# Antibody Fv variants against a bacterial B12-binding domain-containing protein

The target was a bacterial B12-binding domain-containing protein: MPERRWRHRKERIMALNKFGFIFTGEGLDPCSDRAVIEKGQFSAIIIGMSNPDGVEKIAQELVQDGVQLIELCGGFGPLWTSRVINAIKNQIPVGSVGYGPESINMMAELFPAT

Starting Fv, numbered sequentially along each chain: VH: QVQLQESGPGLVKPSETLSLTCTVSGFLVGFDVWHWVRQAPGKGLEWLGVIFINLSTNYNTPFTSRLTISVDTSKNQFSLKLSSVTAADTAVYYCARLAVSLKDHWGQGTLVTVSS VL: EIVLTQSPDFQSVTPKEKVTITCRASQSIGSDLHWYQQKPDQSPKLLIKHASVLVSGIPSRFSGSGSGTDFTLTINSLEAEDAATYYCQQNDLFLTTFGQGTKLEIK

A model of the two together, with the target as the first chain:
Amino acid sequence: MPERRWRHRKERIMALNKFGFIFTGEGLDPCSDRAVIEKGQFSAIIIGMSNPDGVEKIAQELVQDGVQLIELCGGFGPLWTSRVINAIKNQIPVGSVGYGPESINMMAELFPAT
Amino acid sequence: QVQLQESGPGLVKPSETLSLTCTVSGFLVGFDVWHWVRQAPGKGLEWLGVIFINLSTNYNTPFTSRLTISVDTSKNQFSLKLSSVTAADTAVYYCARLAVSLKDHWGQGTLVTVSS
Amino acid sequence: EIVLTQSPDFQSVTPKEKVTITCRASQSIGSDLHWYQQKPDQSPKLLIKHASVLVSGIPSRFSGSGSGTDFTLTINSLEAEDAATYYCQQNDLFLTTFGQGTKLEIK
């Protein structure tokens, strides 16, 4: 049981103002291929990586840096999302992009099977 | 702009509790991860512990029985309590926001001397 | 758990020379190794993150390399203001460790 989750989370509405987005792309290095959007108290960290391997360490870094929510691009899927959740001990929410049936054919054109 | 300022007594007697507060300005304390780091005179940096957004804590192993880090959102502060101090706890104490993905922020440091 | 060991502990150097400082981790930490500079009576300042990524505003004479267990900070042409103590640091597994420090002095 988280020792403080219900008392602090219930009594303080935390506005999302620090989030991370992780996506995959050919040849990207998660150490250097990053962007940060900052305005006032709000920060968004966008990190590119060449494939999902190693995403657990990136997620742990984001938690240590005070990120409140991690979003993963559609290339990760539910299995990688589960691995990320486990790696950070479910300390913050993790979600991933999913596509409905209206997008499936267009997605297949963008990511053809080899 | 985030600013951190340590405050507390500069002198603490042996066996007593060292208590420090870090006042955060330019940012809400409840939305970040906060660290305490100390440096004994002439020595290197020693990490003490961290408090996460969900208020869980991790402490450096030698301090797990003596160290408490907490947050006070009403005062926009986070705090350090170190019990049962000895002369070995004499150090400059820093509060810090250590964020590799973002920007580090450190307090200016405050010297705490443990002496009778 | 993870120990960071720096070498050397102390080095006296001449301006314009190349300076190399090493940091060894007791177990592999990938590229999760960061370098700080601390001048006398000042708070530490982050120089390099993720072993090799230079922090914005830090002079290009500073560089870092390495992965796994062995890491290097290089100052390619030392300037007088670089006299300071340098620390490596890691955050693996939600625990933070600093190396013992390397003090650089100017001859």

Every structure and binding outcome here was computed, not measured.

## Heavy D32Q + heavy L102R + light D92E

Computed binding went down sharply with these replacements, and the starting design remained the running best. Heavy D32 and light D92 had formed salt bridges with target K18 and K57 respectively, while heavy L102, in CDR-H3, had rested on target V36 and I45. Arginine may have suited that hydrophobic patch poorly, but the mutant could not be placed reliably, and no single replacement could be blamed.

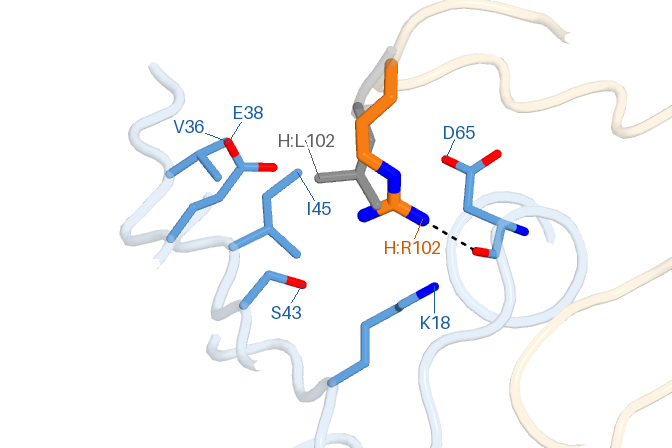
Heavy L102R is shown with the old side chain in gray, the new one in orange, and target residues including V36 and I45 in blue. Throughout, dashed lines are the polar contacts of just the one model drawn; the text follows the consensus of the predictions, so the two can differ.

## Light S52K

Predicted affinity increased with light S52K, which was carried forward. The serine, in CDR-L2, had made no lasting contact, whereas the lysine just reached target D29. Light I29 also gained a backbone hydrogen bond to target K57. A long, positive side chain near an acidic loop residue plausibly added attraction, though the direct contact was marginal.

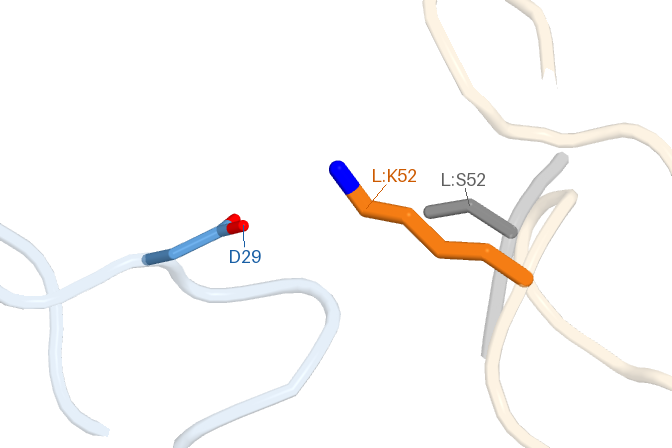
Light S52K is shown with target D29.

## Heavy D32N

Heavy D32N scored above the running best and was kept. In CDR-H1, a salt bridge and packing with target K18 gave way to a hydrogen bond. Heavy S101 gained a hydrogen bond to target R34, and several packing contacts shifted around target E61 to G66. Asparagine may have helped by holding the lysine without bringing a negative charge near target D65.

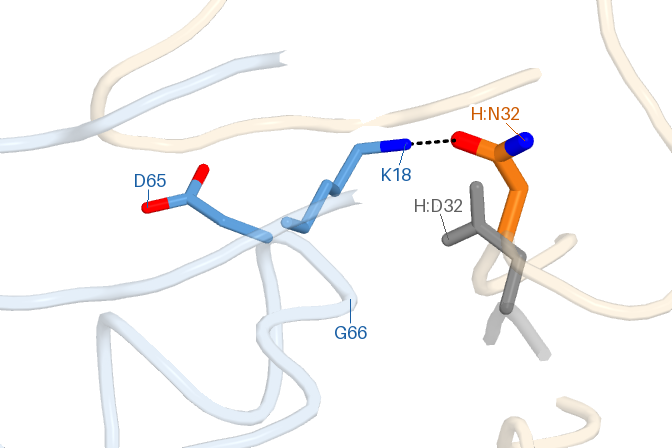
Heavy D32N appears beside target K18, D65 and G66.

## Heavy L28I + heavy I53L + heavy S101D

Predicted binding was essentially unchanged, and the mutant was not kept. Heavy I28 lost the leucine's backbone hydrogen bond to target Q41, while heavy L53 preserved the packing against target G66 and Q68. In CDR-H3, heavy D101 exchanged the serine's side-chain hydrogen bonds for a salt bridge with target R34, but sat close to the acidic target E61 and D65. Attraction and repulsion may have cancelled.

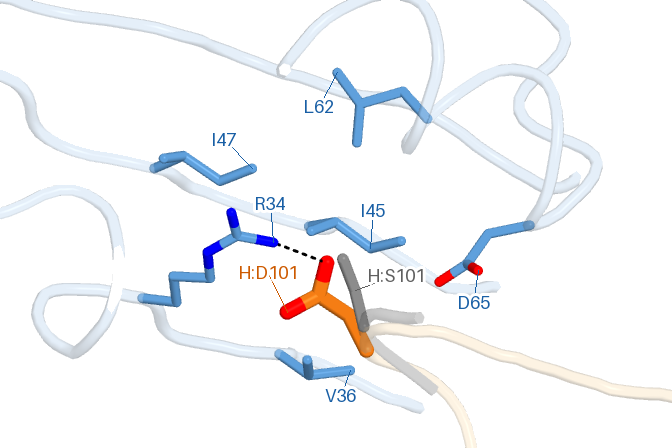
Heavy S101D is drawn among target residues including R34, I45 and D65.

## Heavy F27H + light K52R + light N91Y

This mutant scored about level with the running best, which stayed in place. Heavy H27 turned a glancing contact with target Q41 into a hydrogen bond. Light R52 formed a salt bridge with target D29, as the lysine by then did. Light Y91 gave up a backbone hydrogen bond to target K57, lay against that residue and target E61, and hydrogen-bonded to the latter. The added contacts brought no evident net benefit.

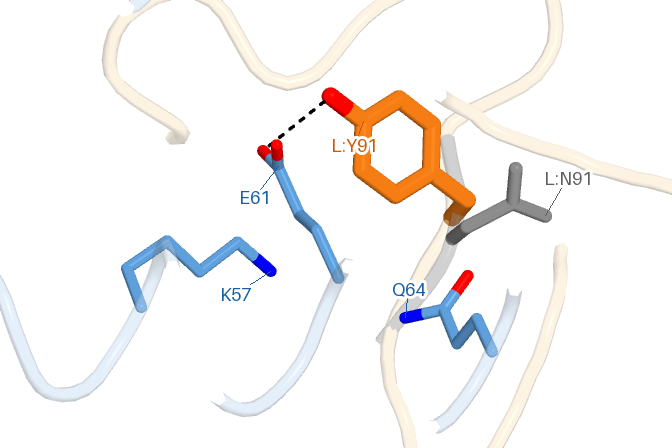
Light N91Y is shown with target K57, E61 and Q64.

## Light N91R

Computed binding held steady with light N91R, and it was not adopted. This CDR-L3 position traded its backbone hydrogen bond to target K57 for a salt bridge with target D65. Heavy-chain packing rearranged and heavy S101 lost its hydrogen bond to target R34, which may have offset the new charge pair.

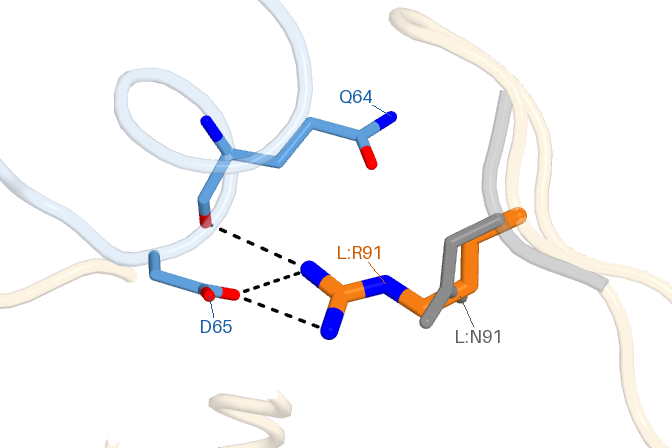
Light N91R appears next to target Q64 and D65.

## Heavy N32Q + heavy S101W + light L93Q

Predicted affinity decreased steeply, and the replacements were dropped. Heavy Q32 lost the hydrogen bond to target K18, and light Q93 swapped packing against target Q60 and V63 for a hydrogen bond to the former. Heavy W101 spread across target residues including I45, I47 and L62, but lacked the serine's side-chain hydrogen bonds to target R34 and D65. The broader contact apparently did not make up for the combined losses.

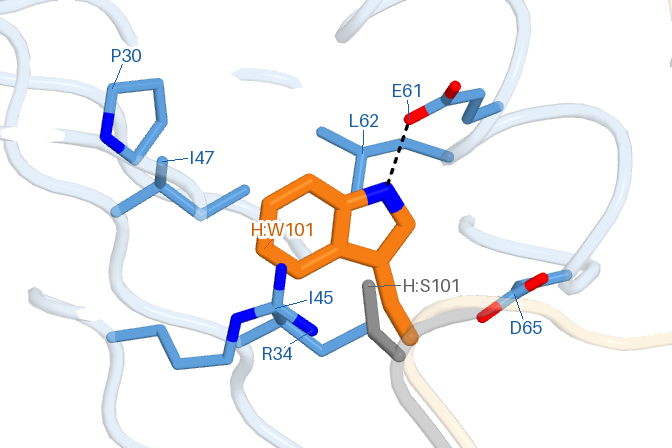
Heavy S101W is shown amid target residues including R34, I45, I47, L62 and D65.

## Heavy N32E + heavy S101R + heavy L102K

The mutant scored far below the running best and was set aside. The old side chains had supplied hydrogen bonds to target K18, R34 and D65 and nonpolar contact with target V36 and I45. The new complex was too uncertain to interpret, although two added positive charges near target K18 and R34 were a plausible liability.

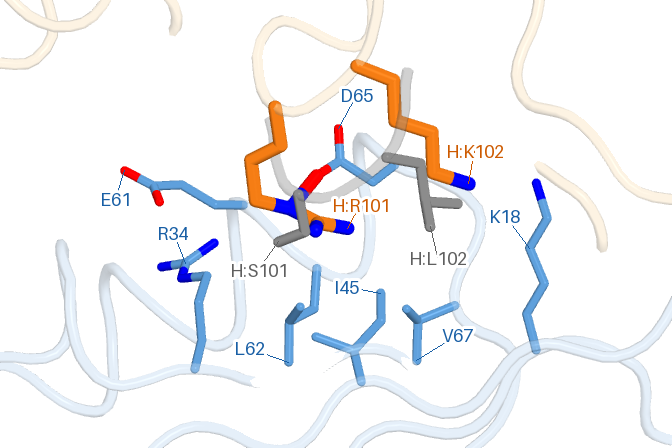
Heavy S101R + heavy L102K are drawn with target residues including K18, R34, I45 and D65.

## Heavy L102I

Heavy L102I was predicted to bind worse, so leucine stayed. Isoleucine still touched target K18 but no longer met target V36 or I45, and neighbouring heavy S101 also lost contact with target I45. Since the two side chains are alike in size and hydrophobicity, shape probably mattered: branching next to the backbone seemed to fit this strand surface less well.

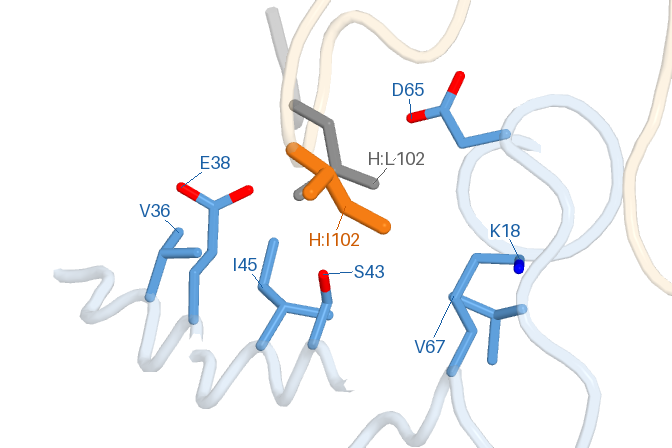
Heavy L102I is shown facing target residues including K18, V36 and I45.

## Heavy S101H

Predicted binding was reduced by heavy S101H, and serine was retained. Histidine hydrogen-bonded to target R34 and E61 and made wider contact, but lost the side-chain hydrogen bond to target D65. Light H50 also lost its hydrogen bond to target R34, and light V53 its contact with target S32. The larger ring may have disturbed how CDR-L2 sat alongside it.

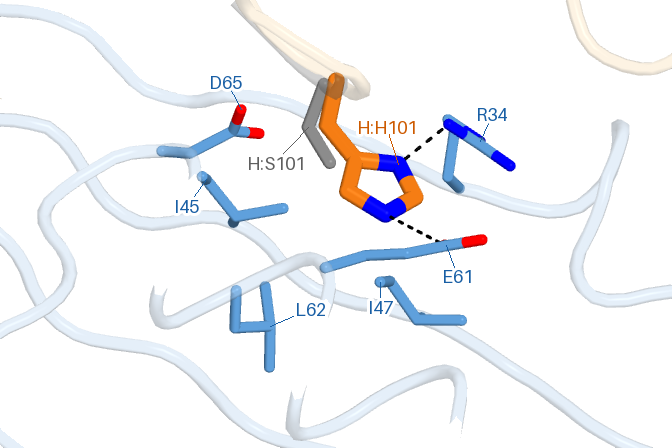
Heavy S101H appears with target residues including R34, E61 and D65.

## Heavy N32Y

With heavy N32Y, computed binding went down by a wide margin, and asparagine was kept. Tyrosine leaned against target K18 without hydrogen-bonding to it. Among other shifts, heavy V100 lost contact with target E61 and light D92 lost its backbone hydrogen bond to target Q64. The site appeared to favor a compact polar group over a bulky ring.

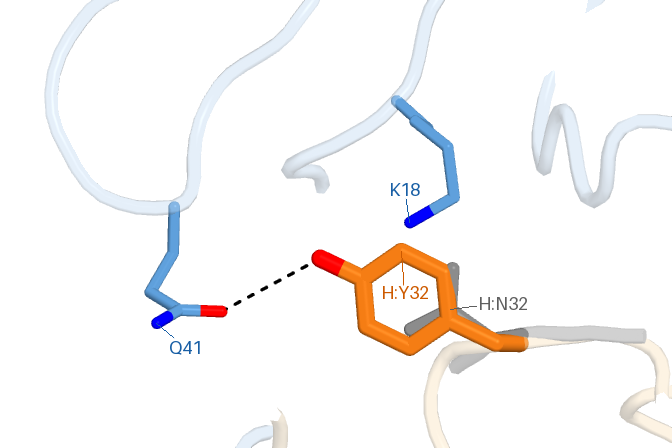
Heavy N32Y is shown with target K18 and Q41.

## Heavy V100K + light D32K + light D92N

This combination was predicted to bind far worse and was not taken forward. Heavy V100 had lain against target E61, light D32 had formed a salt bridge with target K57, and light D92 had made a backbone hydrogen bond to target Q64. No dependable arrangement emerged for the mutant, so repulsion between light K32 and target K57 was only one possible cause.

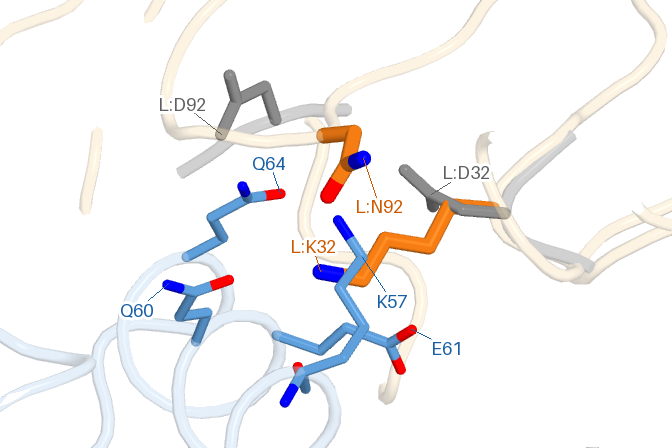
Light D32K + light D92N are overlaid on the earlier design's pose, with target K57, Q60, E61 and Q64.

## Heavy G26N + heavy A99Y + heavy S101K

Predicted affinity decreased greatly, leaving the running best as it was. Heavy G26 had made a backbone hydrogen bond to target Q41, heavy A99 had grazed target D65, and heavy S101 had hydrogen-bonded to target R34 and D65. Enlarging all three small residues could have crowded the interface, but the mutant's placement was too doubtful to tell.

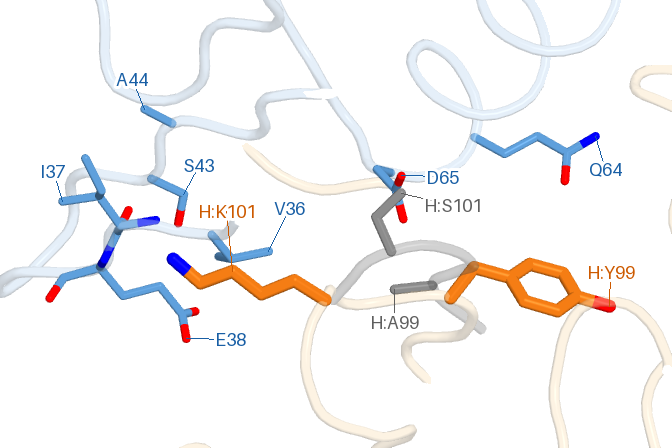
Heavy A99Y + heavy S101K are overlaid on the earlier design's pose, with target residues including V36, E38, Q64 and D65.

## Heavy L28M + heavy S101M + light L93V

Predicted binding was strongly reduced, and none of these was kept. Heavy M28 preserved the backbone hydrogen bond to target Q41. Heavy M101 reached target I47 and L62 but could not reproduce the serine's side-chain hydrogen bonds. The shorter light V93 only brushed target Q60 and Q64, where leucine had fitted against target Q60 and V63. Either loss could have contributed.

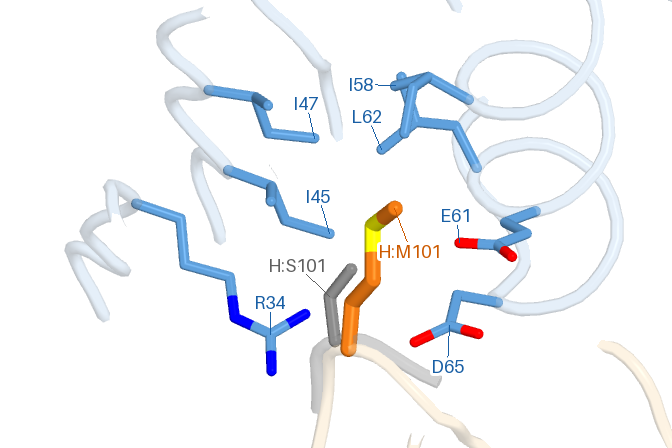
Heavy S101M is drawn among target residues including R34, I47, L62 and D65.

## Heavy F31N + heavy V100L + light L93N

Computed binding went up, and this mutant became the running best. Heavy N31 kept the backbone hydrogen bond to target K18 and added contact with target N17. Heavy L100 met target E61 and D65 as valine had. Light N93 replaced nonpolar packing with backbone and side-chain hydrogen bonds to target Q60, and light D92 regained its salt bridge with target K57. Small amides plausibly suited these polar partners, but no replacement was tested alone.

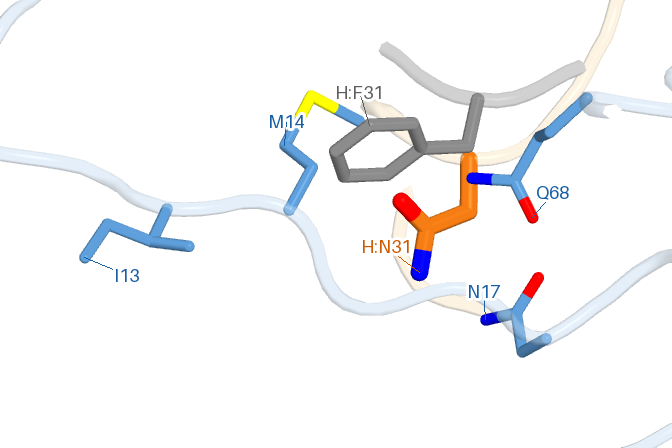
Heavy F31N is shown with target I13, M14, N17 and Q68.

## Heavy V33H + heavy T57F + heavy L100H

These replacements scored far below the running best and were discarded. Heavy H33 kept the valine's contact with target Q64 and added hydrogen bonds to the backbone of target V63 and G66. Heavy position 57 made no stable contact with either side chain. Heavy H100 lost the packing against target E61, and heavy F52 lost contact with target Q64. The contacts did not clearly explain so large a drop.

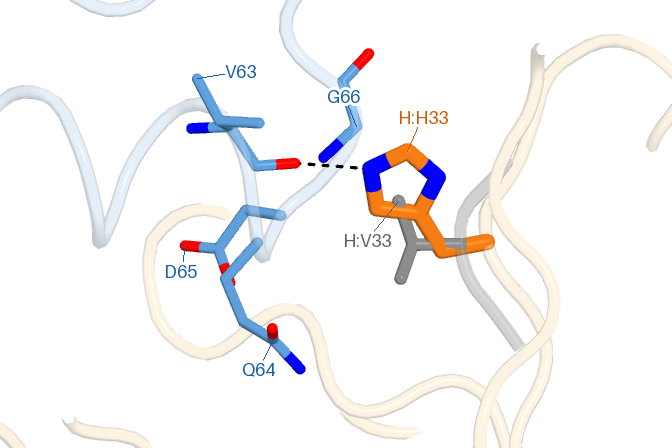
Heavy V33H appears beside target V63, Q64, D65 and G66.

## Heavy F31N + heavy D32N + heavy V100L + light S52K + light L93N

The best design overall carried these five replacements. It was predicted to bind far better than the start, with moderate confidence in the modelled interface.

Its sequence was: VH: QVQLQESGPGLVKPSETLSLTCTVSGFLVGNNVWHWVRQAPGKGLEWLGVIFINLSTNYNTPFTSRLTISVDTSKNQFSLKLSSVTAADTAVYYCARLALSLKDHWGQGTLVTVSS VL: EIVLTQSPDFQSVTPKEKVTITCRASQSIGSDLHWYQQKPDQSPKLLIKHAKVLVSGIPSRFSGSGSGTDFTLTINSLEAEDAATYYCQQNDNFLTTFGQGTKLEIK

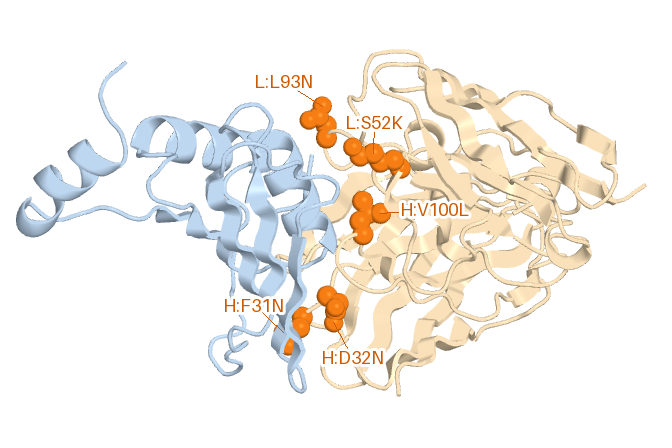
The whole final complex is shown with the target in pale blue, the binder in pale orange, and side chains that differ from the start as orange spheres.

The predictions favored a CDR-H3 set between the target helix bearing E61 and D65 and the target strands bearing R34 and I45. They favored an aliphatic residue at heavy 100, a small hydrogen-bonding one at heavy 101, and leucine at heavy 102. Serine served well at heavy 101, and aspartate was tolerated in one combination. In CDR-H1, asparagine at heavy 32 was the preferred partner for target K18.

On the light chain, they favored a positive residue at 52 facing target D29. The best design also had light H50 hydrogen-bonded to target R34 and E61, light D92 paired with target K57, and light F94 lying against target Q60, V63, Q64 and I88. Asparagines at heavy 31 and light 93 and leucine at heavy 100 were supported only as a set.

The predictions argued against tyrosine at heavy 32, histidine at heavy 101 and isoleucine at heavy 102. With less certainty, since these came only in combinations, they also disfavored glutamine or glutamate at heavy 32, other large residues at heavy 101, and positive charges at heavy 100 to 102.